# Minibinder design against a DUF6922 domain

The binder covered a largely helical, hydrophobic surface of a DUF6922 domain-containing protein from the Bacteria candidate phyla. Methionine, leucine, isoleucine and phenylalanine side chains lined this patch, with charged residues and short loops around it.

Target sequence: MKNVEAEQKIKQKIPHFLQPFLWSVNIDGLDVNEDKVYIINQILAFGDMKALAWIFKTYSLHELRDVFSRHGMRIYREAGFYFVKDILLGIREVFDPTKYVSTKF

Starting binder, 73 residues: QLEISILQLFELMEESGDSSATEIFERFRDSYESQKPYTEDSLEEKEKFKEKIIEFLEEENPDLVEEFLKKNQ

Predicted starting complex, target first:
Amino acid sequence: MKNVEAEQKIKQKIPHFLQPFLWSVNIDGLDVNEDKVYIINQILAFGDMKALAWIFKTYSLHELRDVFSRHGMRIYREAGFYFVKDILLGIREVFDPTKYVSTKF
Amino acid sequence: QLEISILQLFELMEESGDSSATEIFERFRDSYESQKPYTEDSLEEKEKFKEKIIEFLEEENPDLVEEFLKKNQ
Repeated sequence: MKNVEAEQKIKQKIPHFLQPFLWSVNIDGLDVNEDKVYIINQILAFGDMKALAWIFKTYSLHELRDVFSRHGMRIYREAGFYFVKDILLGIREVFDPTKYVSTKF
Repeated sequence: QLEISILQLFELMEESGDSSATEIFERFRDSYESQKPYTEDSLEEKEKFKEKIIEFLEEENPDLVEEFLKKNQ
């Protein structure tokens, strides 16, 4: 079994400055590849510019779009959902916002 | 492929020592999120952000200007 992503995750540790945005777990227990859905959604939804730059450097744009489109979590504020979809990811397709936008205040 | 995202441009701008790009991005994001995306004010801030990035690209990486404009229609 050949796993290029596993080799990359050994070289690309999750930096400690991301911990505030990944508050549900200690980042030392996260795996860049196995936990990418959680990491990507949390940073897209709550990250600052430095955190966002890190995931765009760490994951390909195709991978970011795929996670957002197929594995989006219901954690976004409404305006943040549109900013992520339209501006950061450049997705022109219409998405159902109710699958992404949290009803929690 | 020479496609580049807005966020990949942040790395180039910060590496060049231009911290104004970070401030402009955060102001654009705040404006966009605080107003409806297509209000006149939101579009004005988006255009200011695009102008700053285009100016940066023309000096540092002019080949990327067309790709940036295409991505940020």

At the start, the binder's first helix lay against target M49, L52, F56 and K57, while its second ran from target M49 across to F83 and I87. All structures and binding effects described here came from computation, not experiment. Each mutant was compared with its parent, the best design up to that point, and every replacement was in the binder.

## 1. Y32F

Y32F scored below the parent, here the starting design. Binder Y32, in helix 2, had rested against target F83 and I87. Phenylalanine kept the ring and removed only the hydroxyl, yet the mutant could not be placed reliably on the target. The original contacts did not explain this sensitivity.

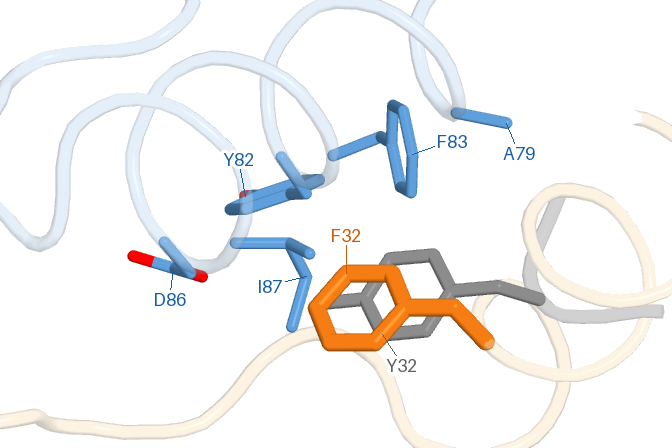
Y32F is shown near target F83, D86 and I87, with the old side chain gray, the new one orange and target residues blue. In every panel, a dashed line is a polar contact in that particular model; only those that persist from model to model count as bonds in the text.

## 2. L7K/Q8L/T22V

L7K/Q8L/T22V was predicted to be deleterious, and its binding mode was uncertain. In the parent, L7 in helix 1 met target L52 and F56, T22 in helix 2 met target M49, and Q8 had no consistent partner. Exchanging a hydrophobic contact for a charged side chain may have been costly, but none of the replacements was tested alone.

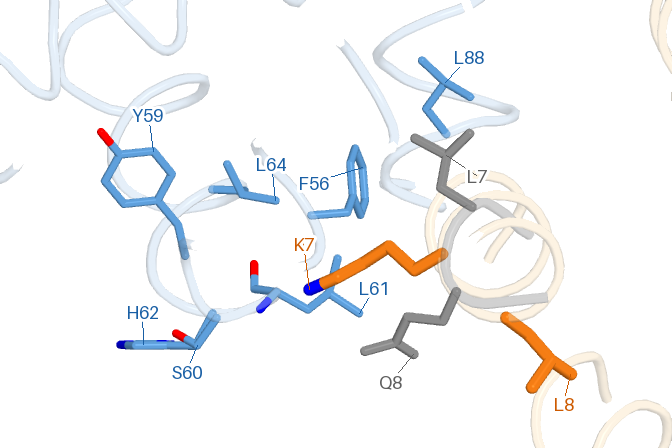
L7K and Q8L are laid onto the parent's pose, near target F56, L61 and L88.

## 3. E3Q/R29Y/Y38F

Computed binding went down with E3Q/R29Y/Y38F. Binder E3, near the N-terminus, had formed a salt bridge with target R65. Binder R29 had lain along target F83 and hydrogen-bonded to the backbone of target G47, while the loop residue Y38 made no lasting contact. No dependable complex emerged. Glutamine cannot form a salt bridge, and tyrosine might not reproduce arginine's flexible reach to the backbone, so either could have contributed.

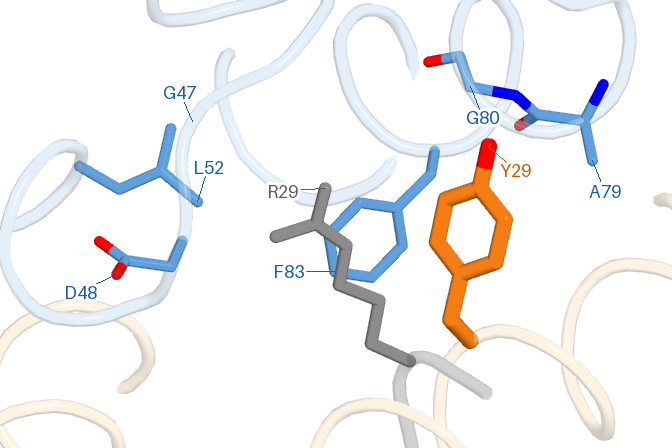
R29Y is shown with target G47, D48 and F83.

## 4. E3T/T22L/F25I

E3T/T22L/F25I reduced predicted binding and left the pose in doubt. It removed the charge that paired binder E3 with target R65 and enlarged residue 22 beside target M49. It also replaced F25, whose ring had reached from helix 2 to target M49, F83 and L88. A shorter, branched isoleucine might not span that patch, though its effect could not be separated from the others.

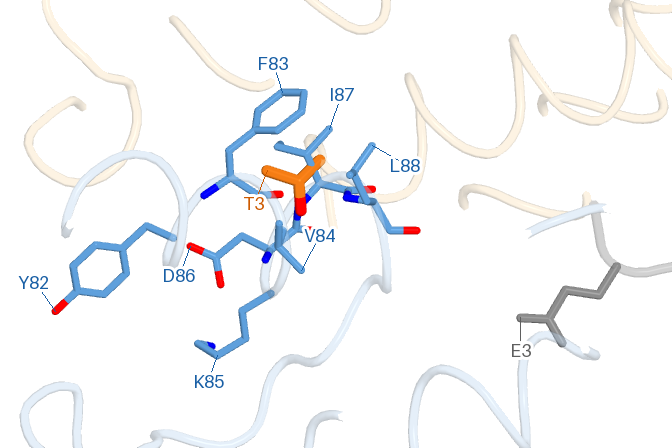
E3T is laid onto the parent's pose, with target residues Y82 through L88 drawn.

## 5. K46R

K46R scored far above the parent and was carried forward. The lysine, in helix 3, had only grazed target I87. Arginine lay against target I87 and G90 and hydrogen-bonded to the backbone of I87 and L88. Helix 1 also gained contacts: binder I6 with target F56 and L88, and binder L7 with target K57.

Arginine's flat guanidinium group can donate hydrogen bonds in several directions, which suits exposed backbone carbonyls near the end of a helix. That anchoring probably outweighed repulsion from the nearby positive charge of target R65.

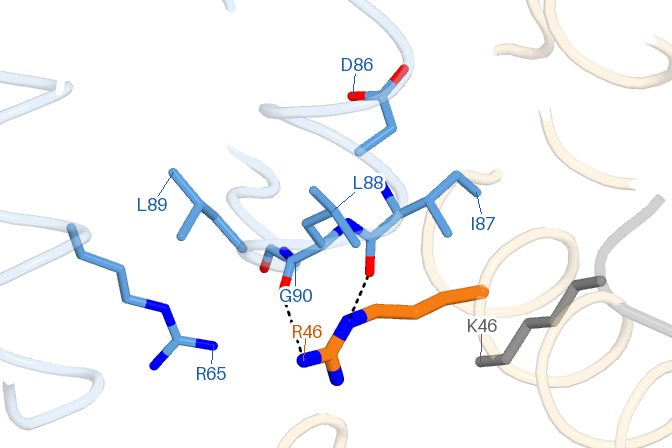
K46R is shown with the old binder laid onto the new pose, near target R65, I87, L88 and G90.

## 6. S42F/L43F/R46M

With S42F/L43F/R46M, all in helix 3, computed binding went down sharply. Serine 42 had sat against target D86, whereas phenylalanine only brushed target I87. Residue 43 kept its contact with target R92. Methionine 46 still reached target I87 but lost G90 and the backbone hydrogen bonds, having no side-chain donor. That loss was a likely cause, although the bulkier neighbours may have shared the blame.

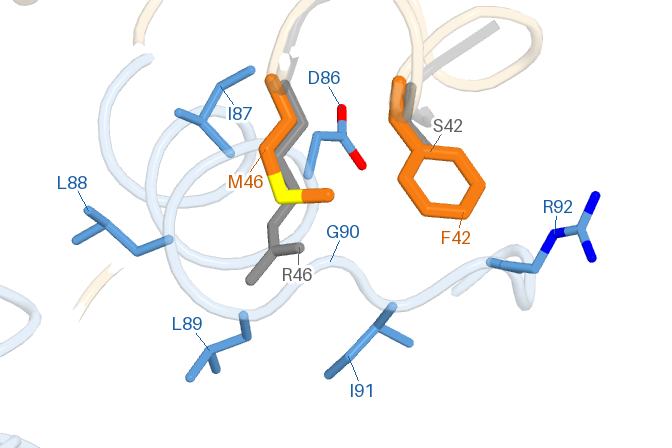
R46M and S42F are shown beside target D86, I87, L88, G90 and R92.

## 7. F25L/E26R/Y32R

F25L/E26R/Y32R was predicted to be strongly deleterious, with no trustworthy placement of the binder. In the parent, F25 contacted target M49, L52 and F83, and E26 lightly touched target D48 and M49. Binder Y32 lay against target F83 and I87 and now also hydrogen-bonded to target D86. Removing both aromatic rings from helix 2 plausibly stripped away much of its hydrophobic fit.

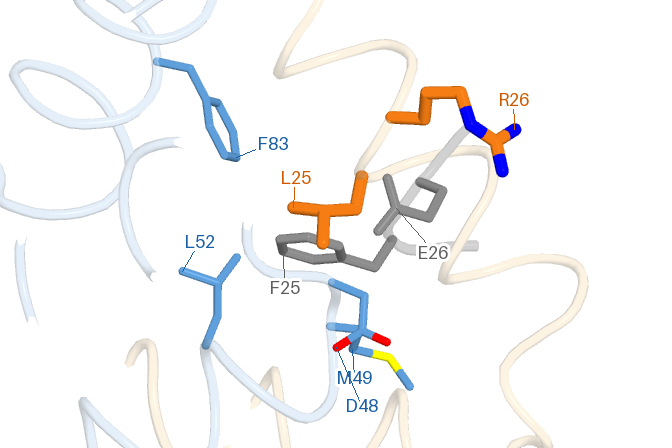
F25L and E26R are shown with target D48, M49, L52 and F83.

## 8. Q1S/T22V/K36G

Predicted binding was improved by Q1S/T22V/K36G, which became the parent. Residue 1 had no regular target contact before or after, and glycine at loop position 36 gave up a faint one with target E78. At position 22, a marginal contact with target M49 became firm packing. Valine has threonine's shape with a methyl in place of the hydroxyl, a sensible match for methionine. It was not isolated, however, and had also been part of the lower-scoring mutant 2.

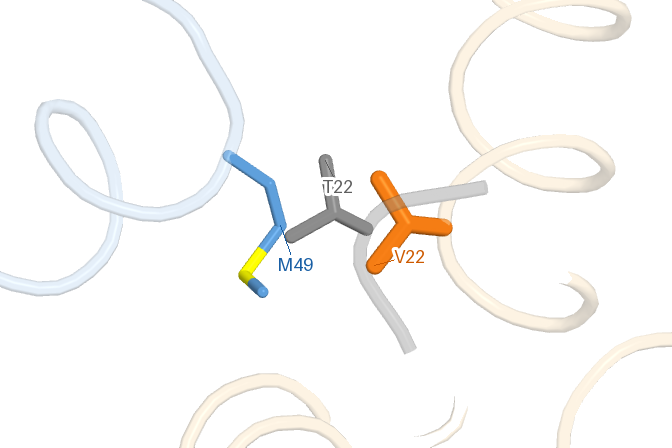
T22V is shown next to target M49.

## 9. E14D/R29I/F49I

E14D/R29I/F49I scored far below the parent and yielded no reliable pose. Binder E14, in helix 1, had touched target M49 and formed a salt bridge with target K57, which the shorter aspartate might struggle to reach. Isoleucine 29 could not supply arginine's hydrogen bond to target G47. Binder F49, in helix 3, had rested on target F83 and I87, and isoleucine offered less surface. Any of these could have mattered.

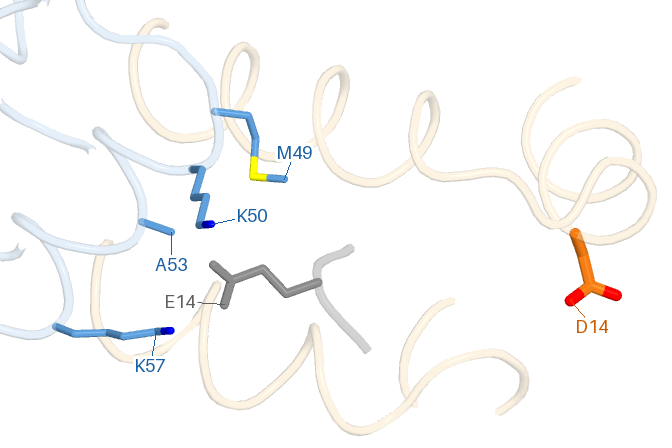
E14D is laid onto the parent's pose, near target M49, A53 and K57.

## 10. L7W/F10M/F25M

L7W/F10M/F25M greatly reduced predicted binding, and the complex became uncertain. Binder F10, in helix 1, had nestled among target M49, L52, A53, F56 and L88, with binder F25 covering target M49, L52 and F83. Flexible methionines probably filled this hollow less well than flat, rigid rings. Tryptophan may also have crowded the place where binder L7 had met target F56 and K57.

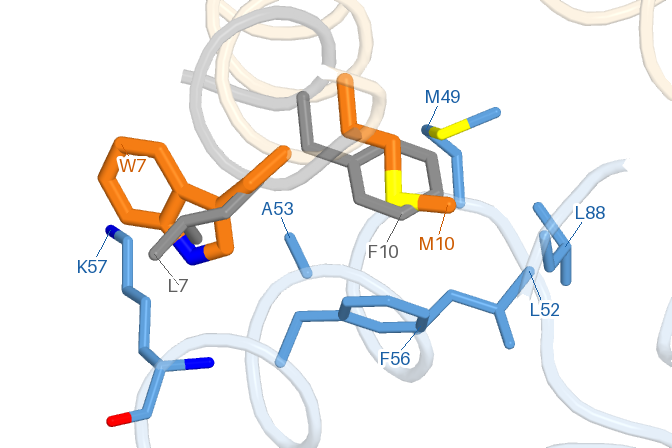
F10M and L7W are shown with target M49, L52, A53, F56, K57 and L88.

## 11. L7D/F25W/T39Y

Computed binding went down for L7D/F25W/T39Y. Aspartate 7 stayed against target F56 but lost leucine's contact with target K57. Tryptophan 25 kept the same partners as phenylalanine, target M49, L52 and F83. Loop residue 39 still met target R92, but binder L43 no longer did. The larger rings thus found no new partners, and a carboxylate beside target F56 may have been a poor match.

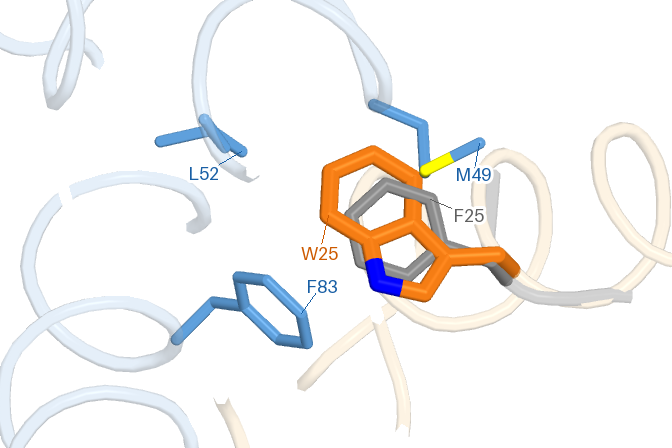
F25W is shown against target M49, L52 and F83.

## 12. Y32F

On the current parent, Y32F was predicted to be deleterious. Phenylalanine preserved the contacts with target Y82, F83 and I87 but lost both the packing and the hydrogen bond with target D86. The hydroxyl therefore seemed useful where the hydrophobic patch met an acidic residue. That bond could not be the whole explanation, since the same replacement had also scored lower in the starting design, which lacked it.

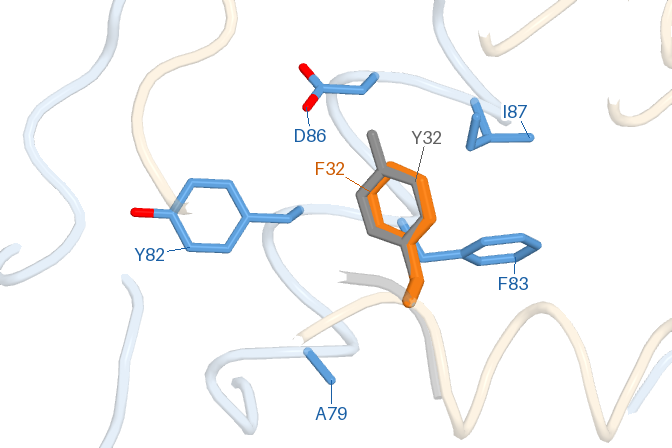
Y32F is shown among target Y82, F83, D86 and I87.

## 13. L7I/F28L/E45D

L7I/F28L/E45D scored above the parent and took its place. Residue 7 went from resting against target F56 and K57 to skimming target F56 and L61. Residue 28, in helix 2, lost its contacts with target F83 and I87, while residue 45, in helix 3, remained at the fringe of target I87. Binder Y32 also lost target Y82 and D86, including the hydrogen bond. These thinner contacts did not account for the gain.

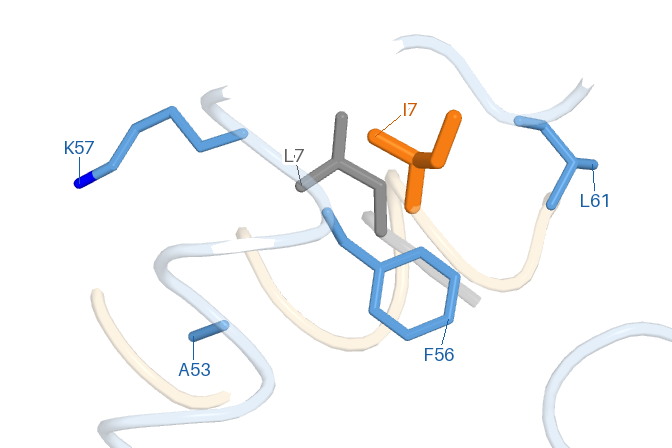
L7I is shown near target A53, F56, K57 and L61.

## 14. I7K/E33L/K48Q

I7K/E33L/K48Q was predicted to be neutral and was not kept. Lysine 7 made only glancing contact with target F56 and K57. Leucine 33, in helix 2, met target A79 as glutamate had, and binder residue 48 stayed off the interface. The salt bridge between binder E14 and target K57 disappeared without a net penalty. Position 7, by now peripheral, appeared able to accept a charge in this combination.

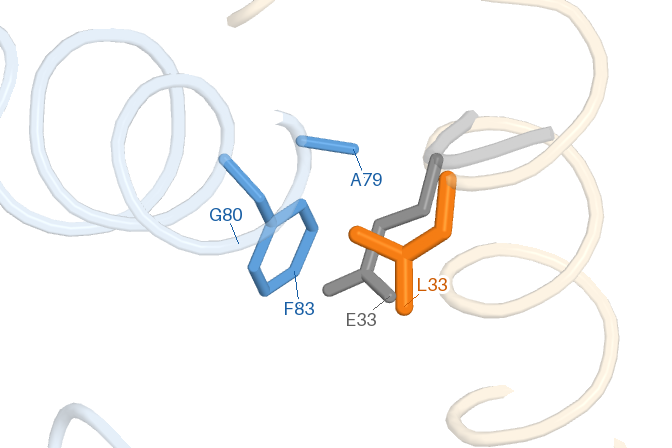
E33L is shown beside target A79, G80 and F83.

## 15. I4L/F56Y/E60Q

Predicted binding was essentially unchanged by I4L/F56Y/E60Q, so the parent stayed. Binder I4 lay in the N-terminal loop, and binder F56 and E60 lay in helix 3. None had a persistent target contact before or after replacement, consistent with conservative changes away from the interface having little effect.

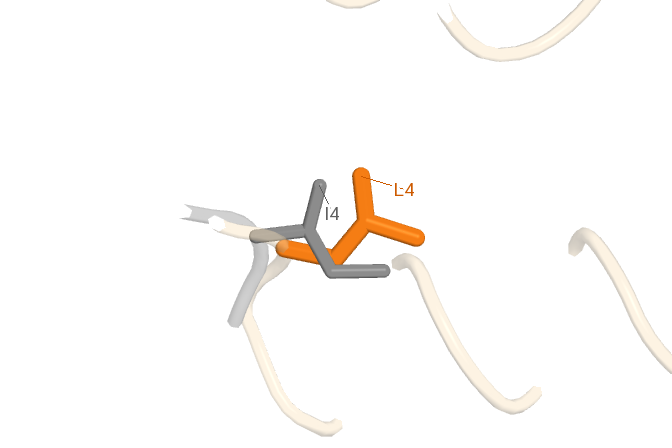
I4L is shown with no target residue close enough to be drawn.

## 16. I7V/L43N/F49I

I7V/L43N/F49I sent computed binding steeply down. Asparagine 43 lost leucine's contact with target R92, and isoleucine 49 lost phenylalanine's contacts with target F83 and I87. The binder shifted, bringing V7 against target L52, A53 and F56, E3 against target L61 and R65, and S5 against target F56. Meanwhile, binder I6 left target F56, and binder F10 left target L52 and A53. Weakened support from helix 3 may have allowed the slip, and the new contacts evidently did not compensate.

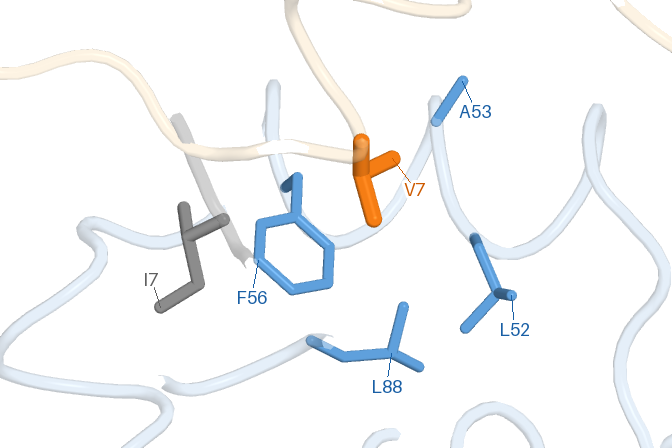
I7V is shown with the old binder laid onto the new pose, near target L52, A53, F56 and L88.

## 17. S19E

S19E scored about level with the parent and was not adopted. Neither serine nor glutamate at this helix 2 position engaged the target. Contacts appeared elsewhere, between binder I6 and target L61 and between binder F25 and target L88, but brought no clear predicted benefit.

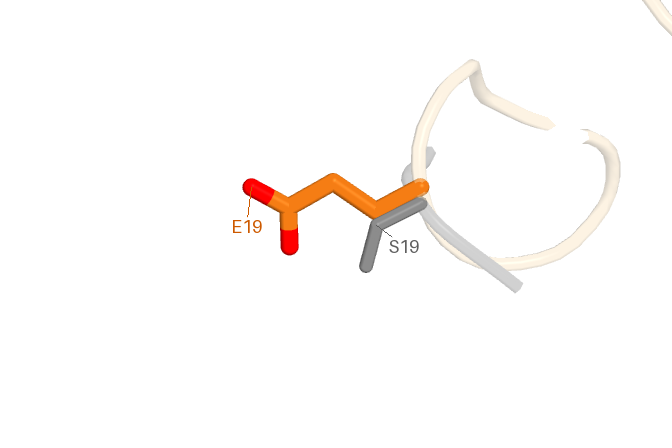
S19E is shown with no target residue near enough to appear.

## The best design

Mutant 13 was the best overall, carrying Q1S/L7I/T22V/F28L/K36G/E45D/K46R. It scored far above the starting design, and its interface was predicted with confidence.

Final sequence: SLEISIIQLFELMEESGDSSAVEIFERLRDSYESQGPYTEDSLEDREKFKEKIIEFLEEENPDLVEEFLKKNQ

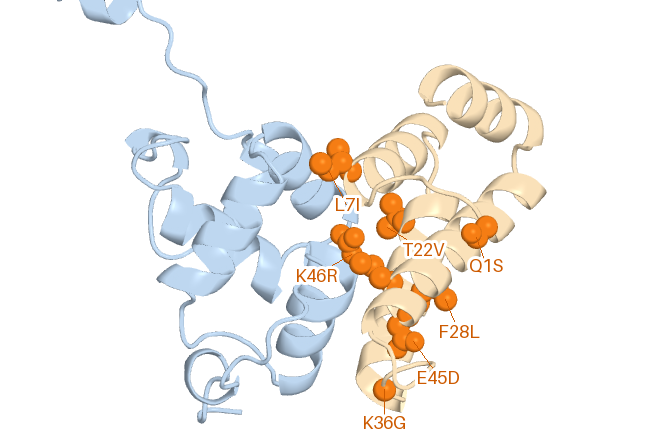
The whole final complex is shown with the target pale blue, the binder pale orange and side chains that differ from the start as orange spheres.

## What the target wanted from a binder

The predictions favored an aromatic core drawn from all three binder helices: F10 among target M49, L52, A53, F56 and L88, F25 across target M49, L52 and F83, and Y32 and F49 against target F83 and I87. Smaller hydrophobic residues bordered it, with I6 on target F56, M13 and V22 on target M49, and L43 along target R92.

Around that core, they favored hydrogen bonds to the target's backbone. Arginine at binder position 46, bonding to target I87 and L88, was the clearest single gain. Binder R29 and E26 similarly engaged target G47 and M49. The salt bridge from binder E14 to target K57 seemed more dispensable, and binder positions 4, 19, 56 and 60 tolerated the changes tried.

The predictions argued against lysine or methionine at binder position 46 and against removing the hydroxyl of Y32. Every mutant that altered binder F10, F25, R29 or F49 also scored lower, although always with other replacements present. The favored binder kept those rings and arginines, with a compact hydrophobic side chain beside target M49.